Designing a Minibinder for the UPF0340 Protein GX138_01700

The target is the UPF0340 protein GX138_01700 from a Bacillota bacterium, or possibly one domain of it. The site combines loops, strands and a short stretch of helix, which a 66-residue minibinder meets with two helices and its terminal loops. Every structure here, and every gain, loss or tie, is a computed estimate rather than a measurement.

Target sequence: MDPAALKQEAEDVVLEIVEKGKLQPGQLLVVGCSTSEIRGKRIGSDSSAETAAYVYEGLVGAAQKAGILLAFQGCEHINRSLVVPLQFAEKYDLTQVNVIPVAEAGGAMSAHAYKNYPDSIVVSDLDGRAHAGLDIGNTFIAMHLRKVAVPLRLNHNSIGEAAVQAAYTRLPLVGGQRAVYSLAQEPNRS

Starting binder: NSDDPDEEFEEIKWEIMYILEKYGQGFADENGIEELHKVIRQVLRDLHKYFKEKYGDKFEVKDIFN

Modelled complex:
């Protein structure tokens, strides 16, 4: 897969998520990314810094156009800690941790984001605050989402050889037929 | 909606992933989180097989849980 195509695929996926999920400026999309899945099994299991860089450019470019924030999930070796914008971590009082993602322990994408994503820190958990999720290569990001995840059917459903899954989130449904979800406006109400 | 097996599968999948990721902490602590992810993949692969068997060609979601 050529670099420009990887960048374009990543951009297209994020923009489709924003459109179909109706993401608003300032909302956060959590990203899990396996660069080995993007490259495919015949290339080996090792992450590639170049693959991460190309995909990262597409992700961040699309996020910037939409005015949304990204979080980048690290691998199992750093307990899936995440690179997040400082402003988001402060808003929600997320717990900063001391680990530095590197390709060998964190994965290529989180390592690249750590070096390049401006004004970011590493946190242990999103505390279920992500408004949407993008999973590139089955890394599993559902625990980071607000309740309740709504699956997205993407036209852009792969990046390189990696399968892509995405969801946005909605408010939980509570109550039933007798529950009130908006206040009626009446002409003579005092 | 309940008449679309692809939608039904996807809804169940995201609930399963959420539950196993969140409540599998004890298993992950003892066995490693990579082992929990293997369990999740196997559960989802089995769910996919069930839907493919039940709905045949009406079920078009690809098995991505290798």
């Amino acid at each position: 897969m050529d670099p420009a195509a990887l960048k374009q695929e990543a951009e297209d996926v994020v923009l489709e998520i924003v459109e179909k999920g109706k993401l608003q400026p300032g909302q956060l999309l959590v990203v899990g990314c396996s660069t080995s899945e993007i490259r495919g099994k015949r290339i080996g299991s090792d992450s590639s810094a170049e693959t991460a860089a190309y995909v990262y450019e597409g992700l961040v470019g699309a996020a910037q156009k939409a005015g949304i924030l990204l979080a980048f999930q690290g691998c199992e070796h750093i307990n899936r800690s995440l690179v997040v914008p400082l402003q988001f971590a402060e808003k929600y009082d997320l717990t900063q941790v001391n680990v530095i993602p590197v390709a060998e322990a964190g994965g290529a994408m989180s390592a690249h984001a750590y070096k390049n994503y401006p004004d970011s820190i590493v946190v242990s958990d999103l505390d279920g605050r992500a408004h949407a999720g993008l999973d590139i290569g089955n890394t599993f990001i559902a625990m980071h989402l607000r309740k309740v995840a709504v699956p997205l059917r993407l036209n852009h459903n792969s990046i390189g050889e990696a399968a892509v899954q995405a969801a946005y989130t909605r408010l939980p449904l509570v109550g039933g037929q007798r529950a009130v979800y908006s206040l009626a406006q009446e002409p003579n109400r005092s | 909606n309940s008449d679309d097996p692809d939608e039904e599968f996807e809804e169940i999948k995201w609930e399963i992933m959420y539950i196993l990721e969140k409540y599998g902490q004890g298993f992950a602590d003892e066995n490693g989180i990579e082992e929990l992810h293997k369990v999740i993949r196997q559960v989802l692969r089995d769910l996919h097989k069930y839907f493919k068997e039940k709905y045949g060609d009406k079920f078009e979601v690809k098995d991505i849980f290798n």

Residues numbered up to 66 below belong to the binder, and higher numbers to the target. Each step alters the best design so far, called the incumbent, and is compared with it.

Step 1. The replacements are D4Y, W14Y and I64G. Binder D4 forms a salt bridge with target R153, and I64 touches Q165 and hydrogen-bonds through its backbone to N138. W14, in the first helix, lies against I141, A142, L145, A149, P151 and Q165 through A167. The variant comes out behind in the prediction, with no reliable binding arrangement. Tyrosine may cover this largely hydrophobic patch less fully than tryptophan, but the other replacements could also be responsible.

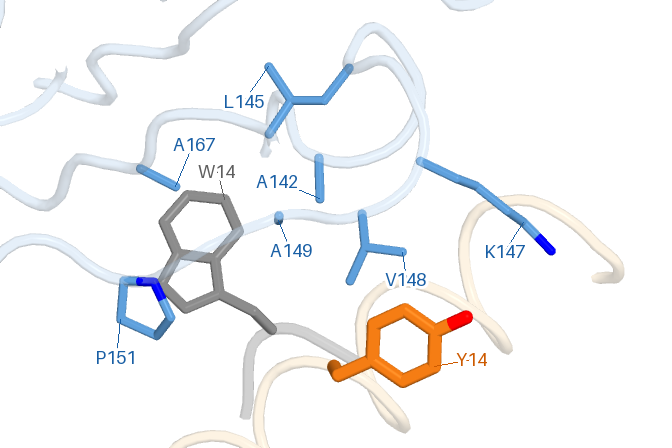
W14Y overlaid on the earlier pose near A142, L145 and P151, with the old side chain gray, the new one orange and target residues blue. Only one of the repeated predictions is pictured each time, with dashes for its possible hydrogen bonds; only those that persist from model to model count as bonds in the text.

Step 2. H37Y replaces a second-helix histidine that rests on target F140. The result is a predicted loss, and the binder cannot be placed confidently. Aromatic rings often pair well, but no dependable contacts are available to explain why this one fares poorly.

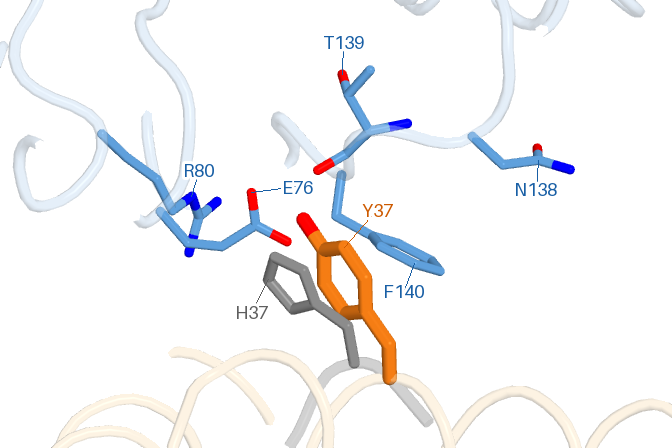
H37Y overlaid on the earlier pose, with target E76, R80 and F140.

Step 3. E10M, I33W and H37E are made together. In the first helix, E10 touches target P151; in the second, I33 meets E76 and R80, and H37 meets F140. A large predicted gain makes this variant the incumbent. Each new residue keeps its predecessor's partners, while I64 loses touch with Q165. Methionine plausibly suits the nonpolar proline ring, and tryptophan offers a broad face to the long target side chains, but this step cannot divide the credit.

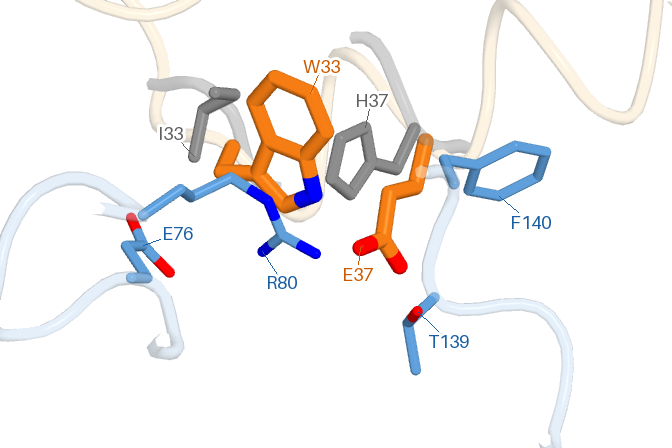
I33W and H37E beside target E76, R80 and F140.

Step 4. The replacements are E7K, K13Q and E37F. Binder E7 grazes target R153, K13 hydrogen-bonds to Q165, and E37 lies on F140. The prediction is essentially level, so the incumbent stays. K7 still grazes R153, Q13 keeps the hydrogen bond, and F37 reaches R80 as well as F140. M10 also picks up R153, and I64 regains Q165. Additional contacts need not add up to an improvement.

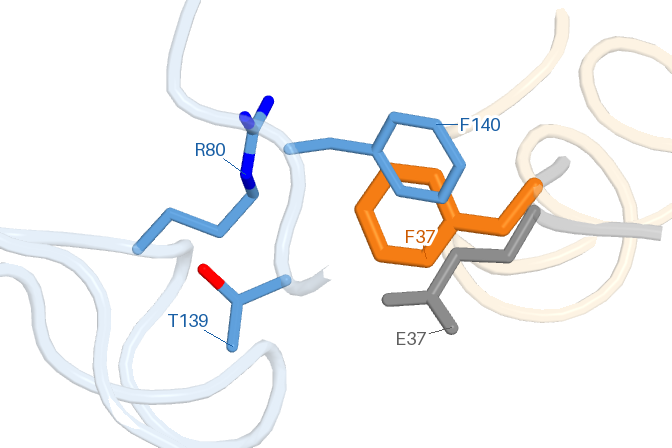
E37F with target R80, T139 and F140.

Step 5. E21G, E37D and R41N shorten side chains that all touch target F140. E21 also packs against A142 and M143 and hydrogen-bonds to their backbone, while R41 bonds to the backbone of N138. The combination is computed to be strongly unfavorable and yields no trustworthy pose. Glycine cannot supply the glutamate's hydrogen bonds and tends to destabilize helices, making it one plausible cause.

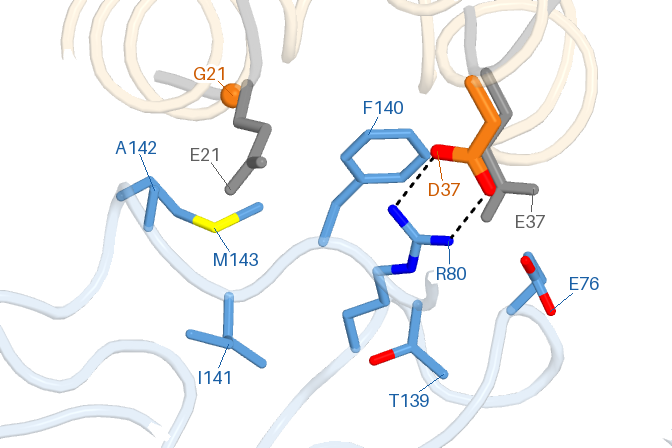
E21G and E37D near target F140, A142 and M143.

Step 6. K13Q is now made alone, replacing the first-helix lysine that hydrogen-bonds to target Q165. It comes out ahead in the prediction and is carried forward. Q13 preserves the bond, and I64 gains its backbone bond to N138 and contact with Q165. A neutral amide, able to both donate and accept hydrogen bonds, may suit Q165 better than a charged amine. Its companions in step 4 may have masked this benefit.

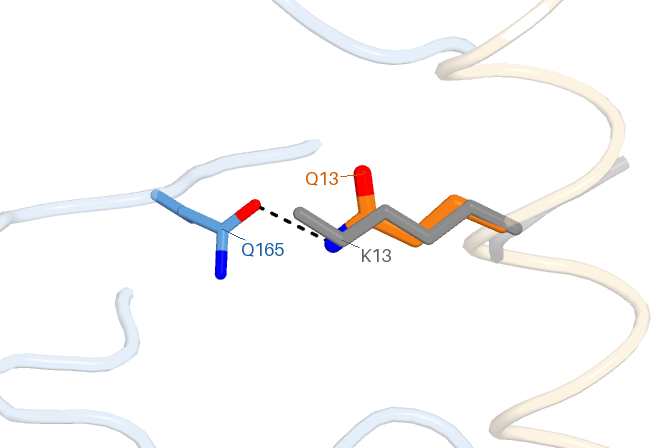
K13Q beside target Q165.

Step 7. The replacements are D6V, W14L and E21Y, all in the first helix. D6 only brushes target R153, W14 covers the patch around L145 and P151, and E21 bonds to the backbone of A142 and M143. The predicted loss is large, with no dependable placement. Leucine offers less surface than tryptophan, and tyrosine is unlikely to reproduce the carboxylate's bonds; either could contribute.

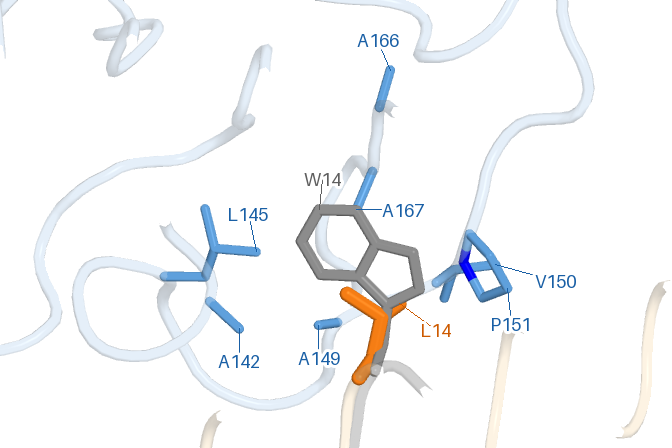
W14L among target A142, L145, A149 and P151.

Step 8. W33V replaces the second-helix tryptophan lying against target E76 and R80. The variant falls behind in the prediction. Valine retains both partners, so the likely difference is how fully it covers them. Its branching near the backbone is also less suited to a helix.

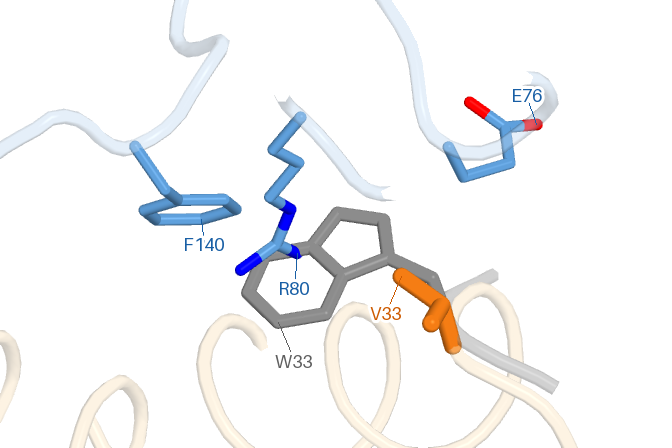
W33V with target E76, R80 and F140.

Step 9. Y18S, R41Y and L44E involve both helices. Y18 packs against target A142, M143 and K147, R41 meets N138 and F140, and L44 lightly touches F140. Together they bring a large predicted loss and leave the pose uncertain. Serine gives up the aromatic surface and glutamate puts charge beside a hydrophobic ring, though neither effect is isolated.

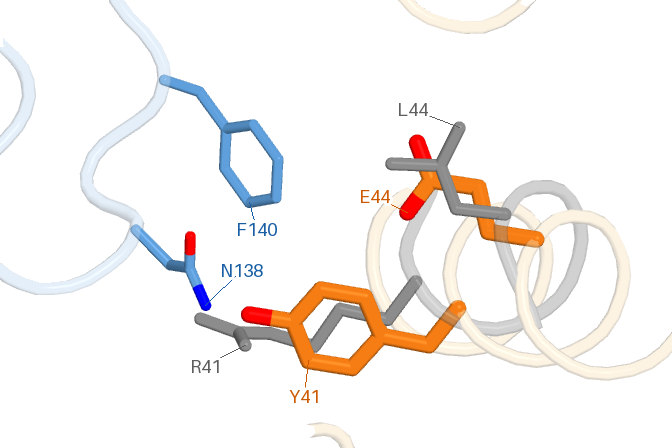
R41Y and L44E overlaid on the earlier pose, with target N138 and F140.

Step 10. The replacements are Y18D, I64L and F65L. Y18 rests on target A142, M143 and K147. In the binder's tail, I64 bonds to N138 and touches A163 and Q165, while F65 skims Q165. The variant comes out far behind in the prediction, without a credible pose. The tail replacements conserve hydrophobicity, so suspicion falls on exchanging a ring for a short acid, although this remains an inference.

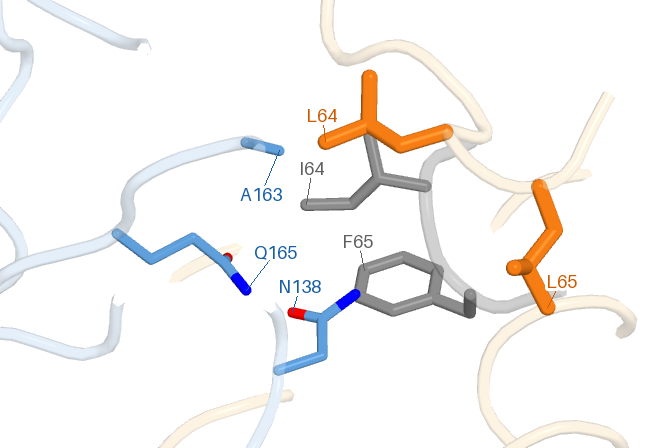
I64L and F65L overlaid on the earlier pose, with target N138, A163 and Q165.

Step 11. E15N alters a first-helix residue in marginal contact with target V148. It is computed to be unfavorable. N15 has no persistent target partner, and Y18 loses K147. Asparagine favors helices less than glutamate does and may unsettle the segment carrying W14 and Y18.

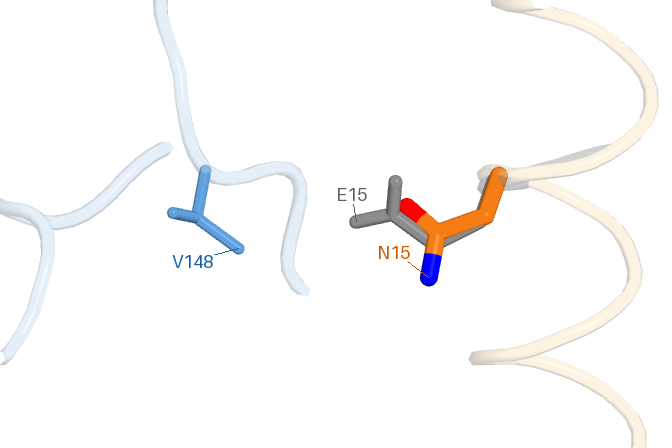
E15N near target V148.

Step 12. M17I replaces a first-helix methionine packed against target F140 and A142. A predicted loss follows. Isoleucine keeps both partners, but its neighbors adjust: E21 gains a salt bridge with R80 and stops packing on A142, W33 reaches N79, and L44 settles against F140. The flexible, unbranched methionine probably fits this space better than an isoleucine that shifts the surrounding contacts.

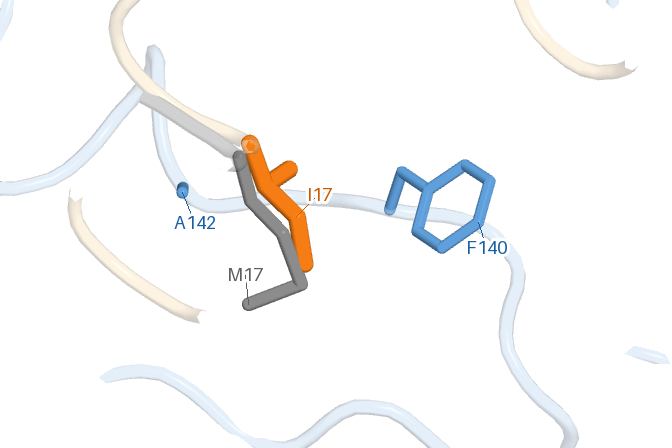
M17I against target F140 and A142.

Step 13. R41M replaces the second-helix arginine that touches target F140 and hydrogen-bonds to the N138 backbone. The prediction hardly moves, and the incumbent stands. Methionine packs against both residues without the hydrogen bond, while Y18 loses K147. A long side chain that packs well therefore seems sufficient here.

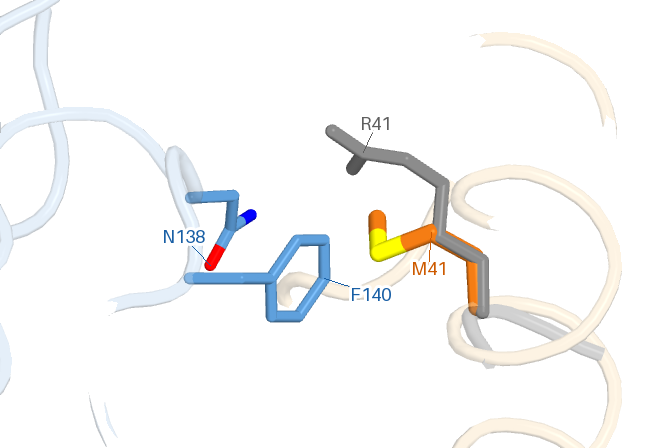
R41M beside target N138 and F140.

Step 14. The replacements are D4E, E21Y and E34S. D4 pairs with target R153, E21 bonds to the backbone of A142 and M143, and E34 sits near the like-charged E76. The outcome is a large predicted loss, with no well-defined pose. D4E keeps its charge and E34S should ease repulsion, which points tentatively to E21Y, also present in step 7.

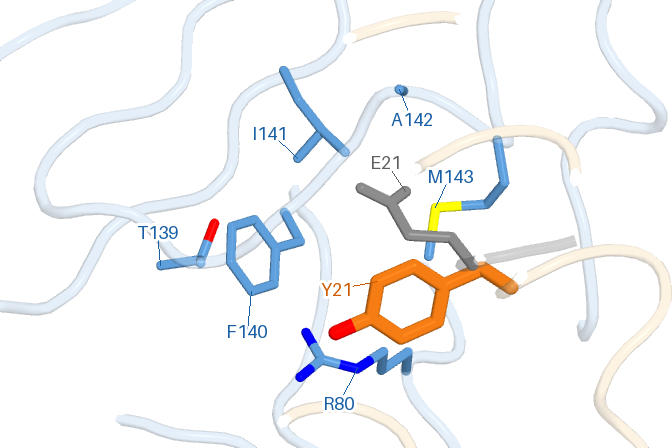
E21Y near target R80, F140, A142 and M143.

Step 15. E35A replaces a second-helix glutamate that has no lasting contact with the target. The replacement is computed to be favorable and joins the incumbent. Alanine makes no steady contact either, so the interface offers no direct explanation. It may stabilize the helix or relieve repulsion from neighboring binder acids.

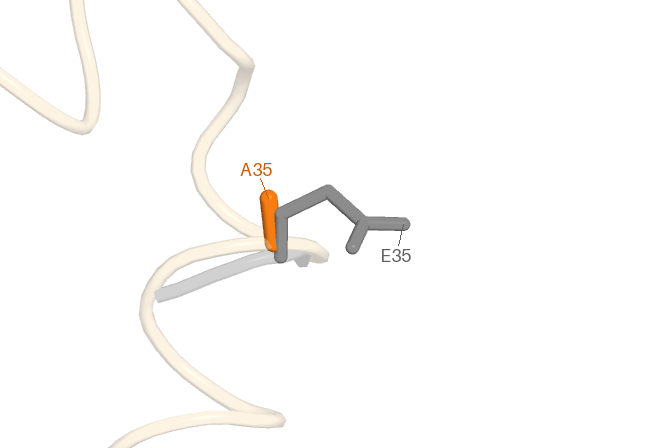
E35A, with no target residue close enough to be drawn.

Step 16. E7A, M10E and G32Y are combined. E7 brushes target R153, M10 packs against P151 and R153, and the loop residue G32 has no steady partner. The variant is far behind in the prediction. A7 and Y32 add no contacts. E10 keeps P151 and forms a salt bridge with R153, but D4 loses its own. W33 leaves F140, Q25 meets M143, and E30 and E37 approach the like-charged E76. The new salt bridge may merely displace the old one, while losing glycine may distort the loop.

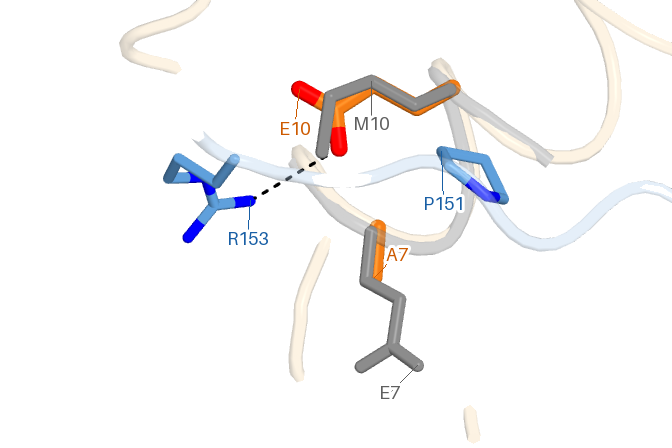
M10E and E7A with target P151 and R153.

Step 17. W33I restores the starting residue where tryptophan now touches target E76, R80 and F140. This gives a large predicted loss. Isoleucine keeps E76 and R80 but does not reach F140. Together with step 8, this isolates the value of tryptophan, whose broad ring apparently covers the site as neither branched residue can.

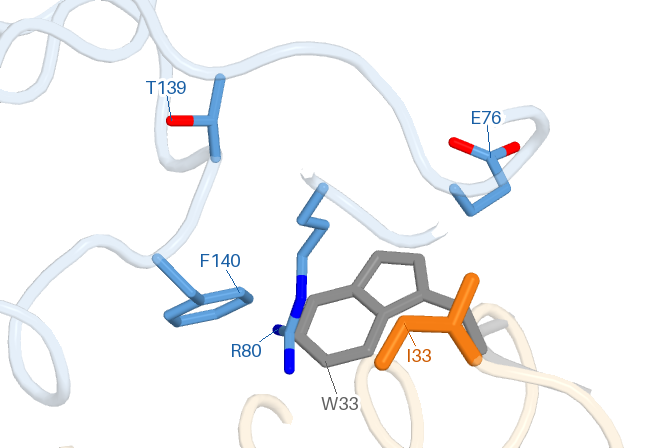
W33I with target E76, R80 and F140.

Step 18. E11Y replaces a first-helix glutamate touching target P151. The prediction is about even, and the replacement is not kept. Tyrosine retains P151 and adds V150, but this extra packing seems to offer no net advantage.

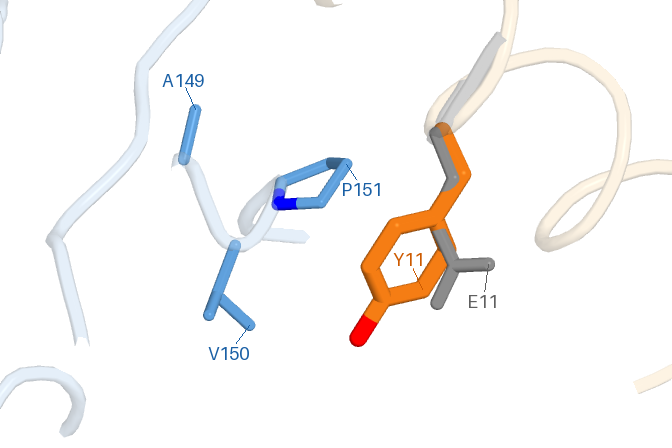
E11Y beside target A149, V150 and P151.

The best design overall is the incumbent from step 15, carrying E10M, K13Q, I33W, E35A and H37E. It comes out far ahead of the start in the prediction, with a confidently modelled interface.

Final binder: NSDDPDEEFMEIQWEIMYILEKYGQGFADENGWEALEKVIRQVLRDLHKYFKEKYGDKFEVKDIFN

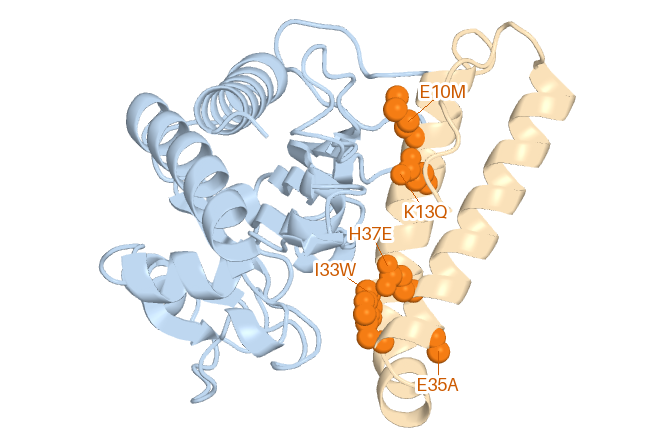
The final complex, with the target pale blue, the binder pale orange and side chains that differ from the start as orange spheres.

The predictions favor broad side chains on this target's hydrophobic surfaces, supported by hydrogen bonds. Single replacements support tryptophan at binder position 33 across target E76, R80 and F140, methionine at 17 against F140 and A142, and glutamine at 13 beside Q165. Away from the main contacts, the helix-favoring A35 and E15 are preferred.

Binder W14 on the patch around L145 and P151, Y18 against M143 and K147, and E21 at the backbone of A142 and M143 also appear to carry the interface, although each was replaced only in combination. The favored design retains D4 opposite R153, M10 on P151, E37 and I40 on F140, and I64 beside N138, without separate evidence for each. Position 41 accepts arginine or methionine, and position 11 glutamate or tyrosine.

The predictions argue against valine or isoleucine at 33, isoleucine at 17, asparagine at 15 and, in the starting design, tyrosine at 37. More tentatively, they discourage shrinking the rings at 14 and 18 or giving up the carboxylate at 21.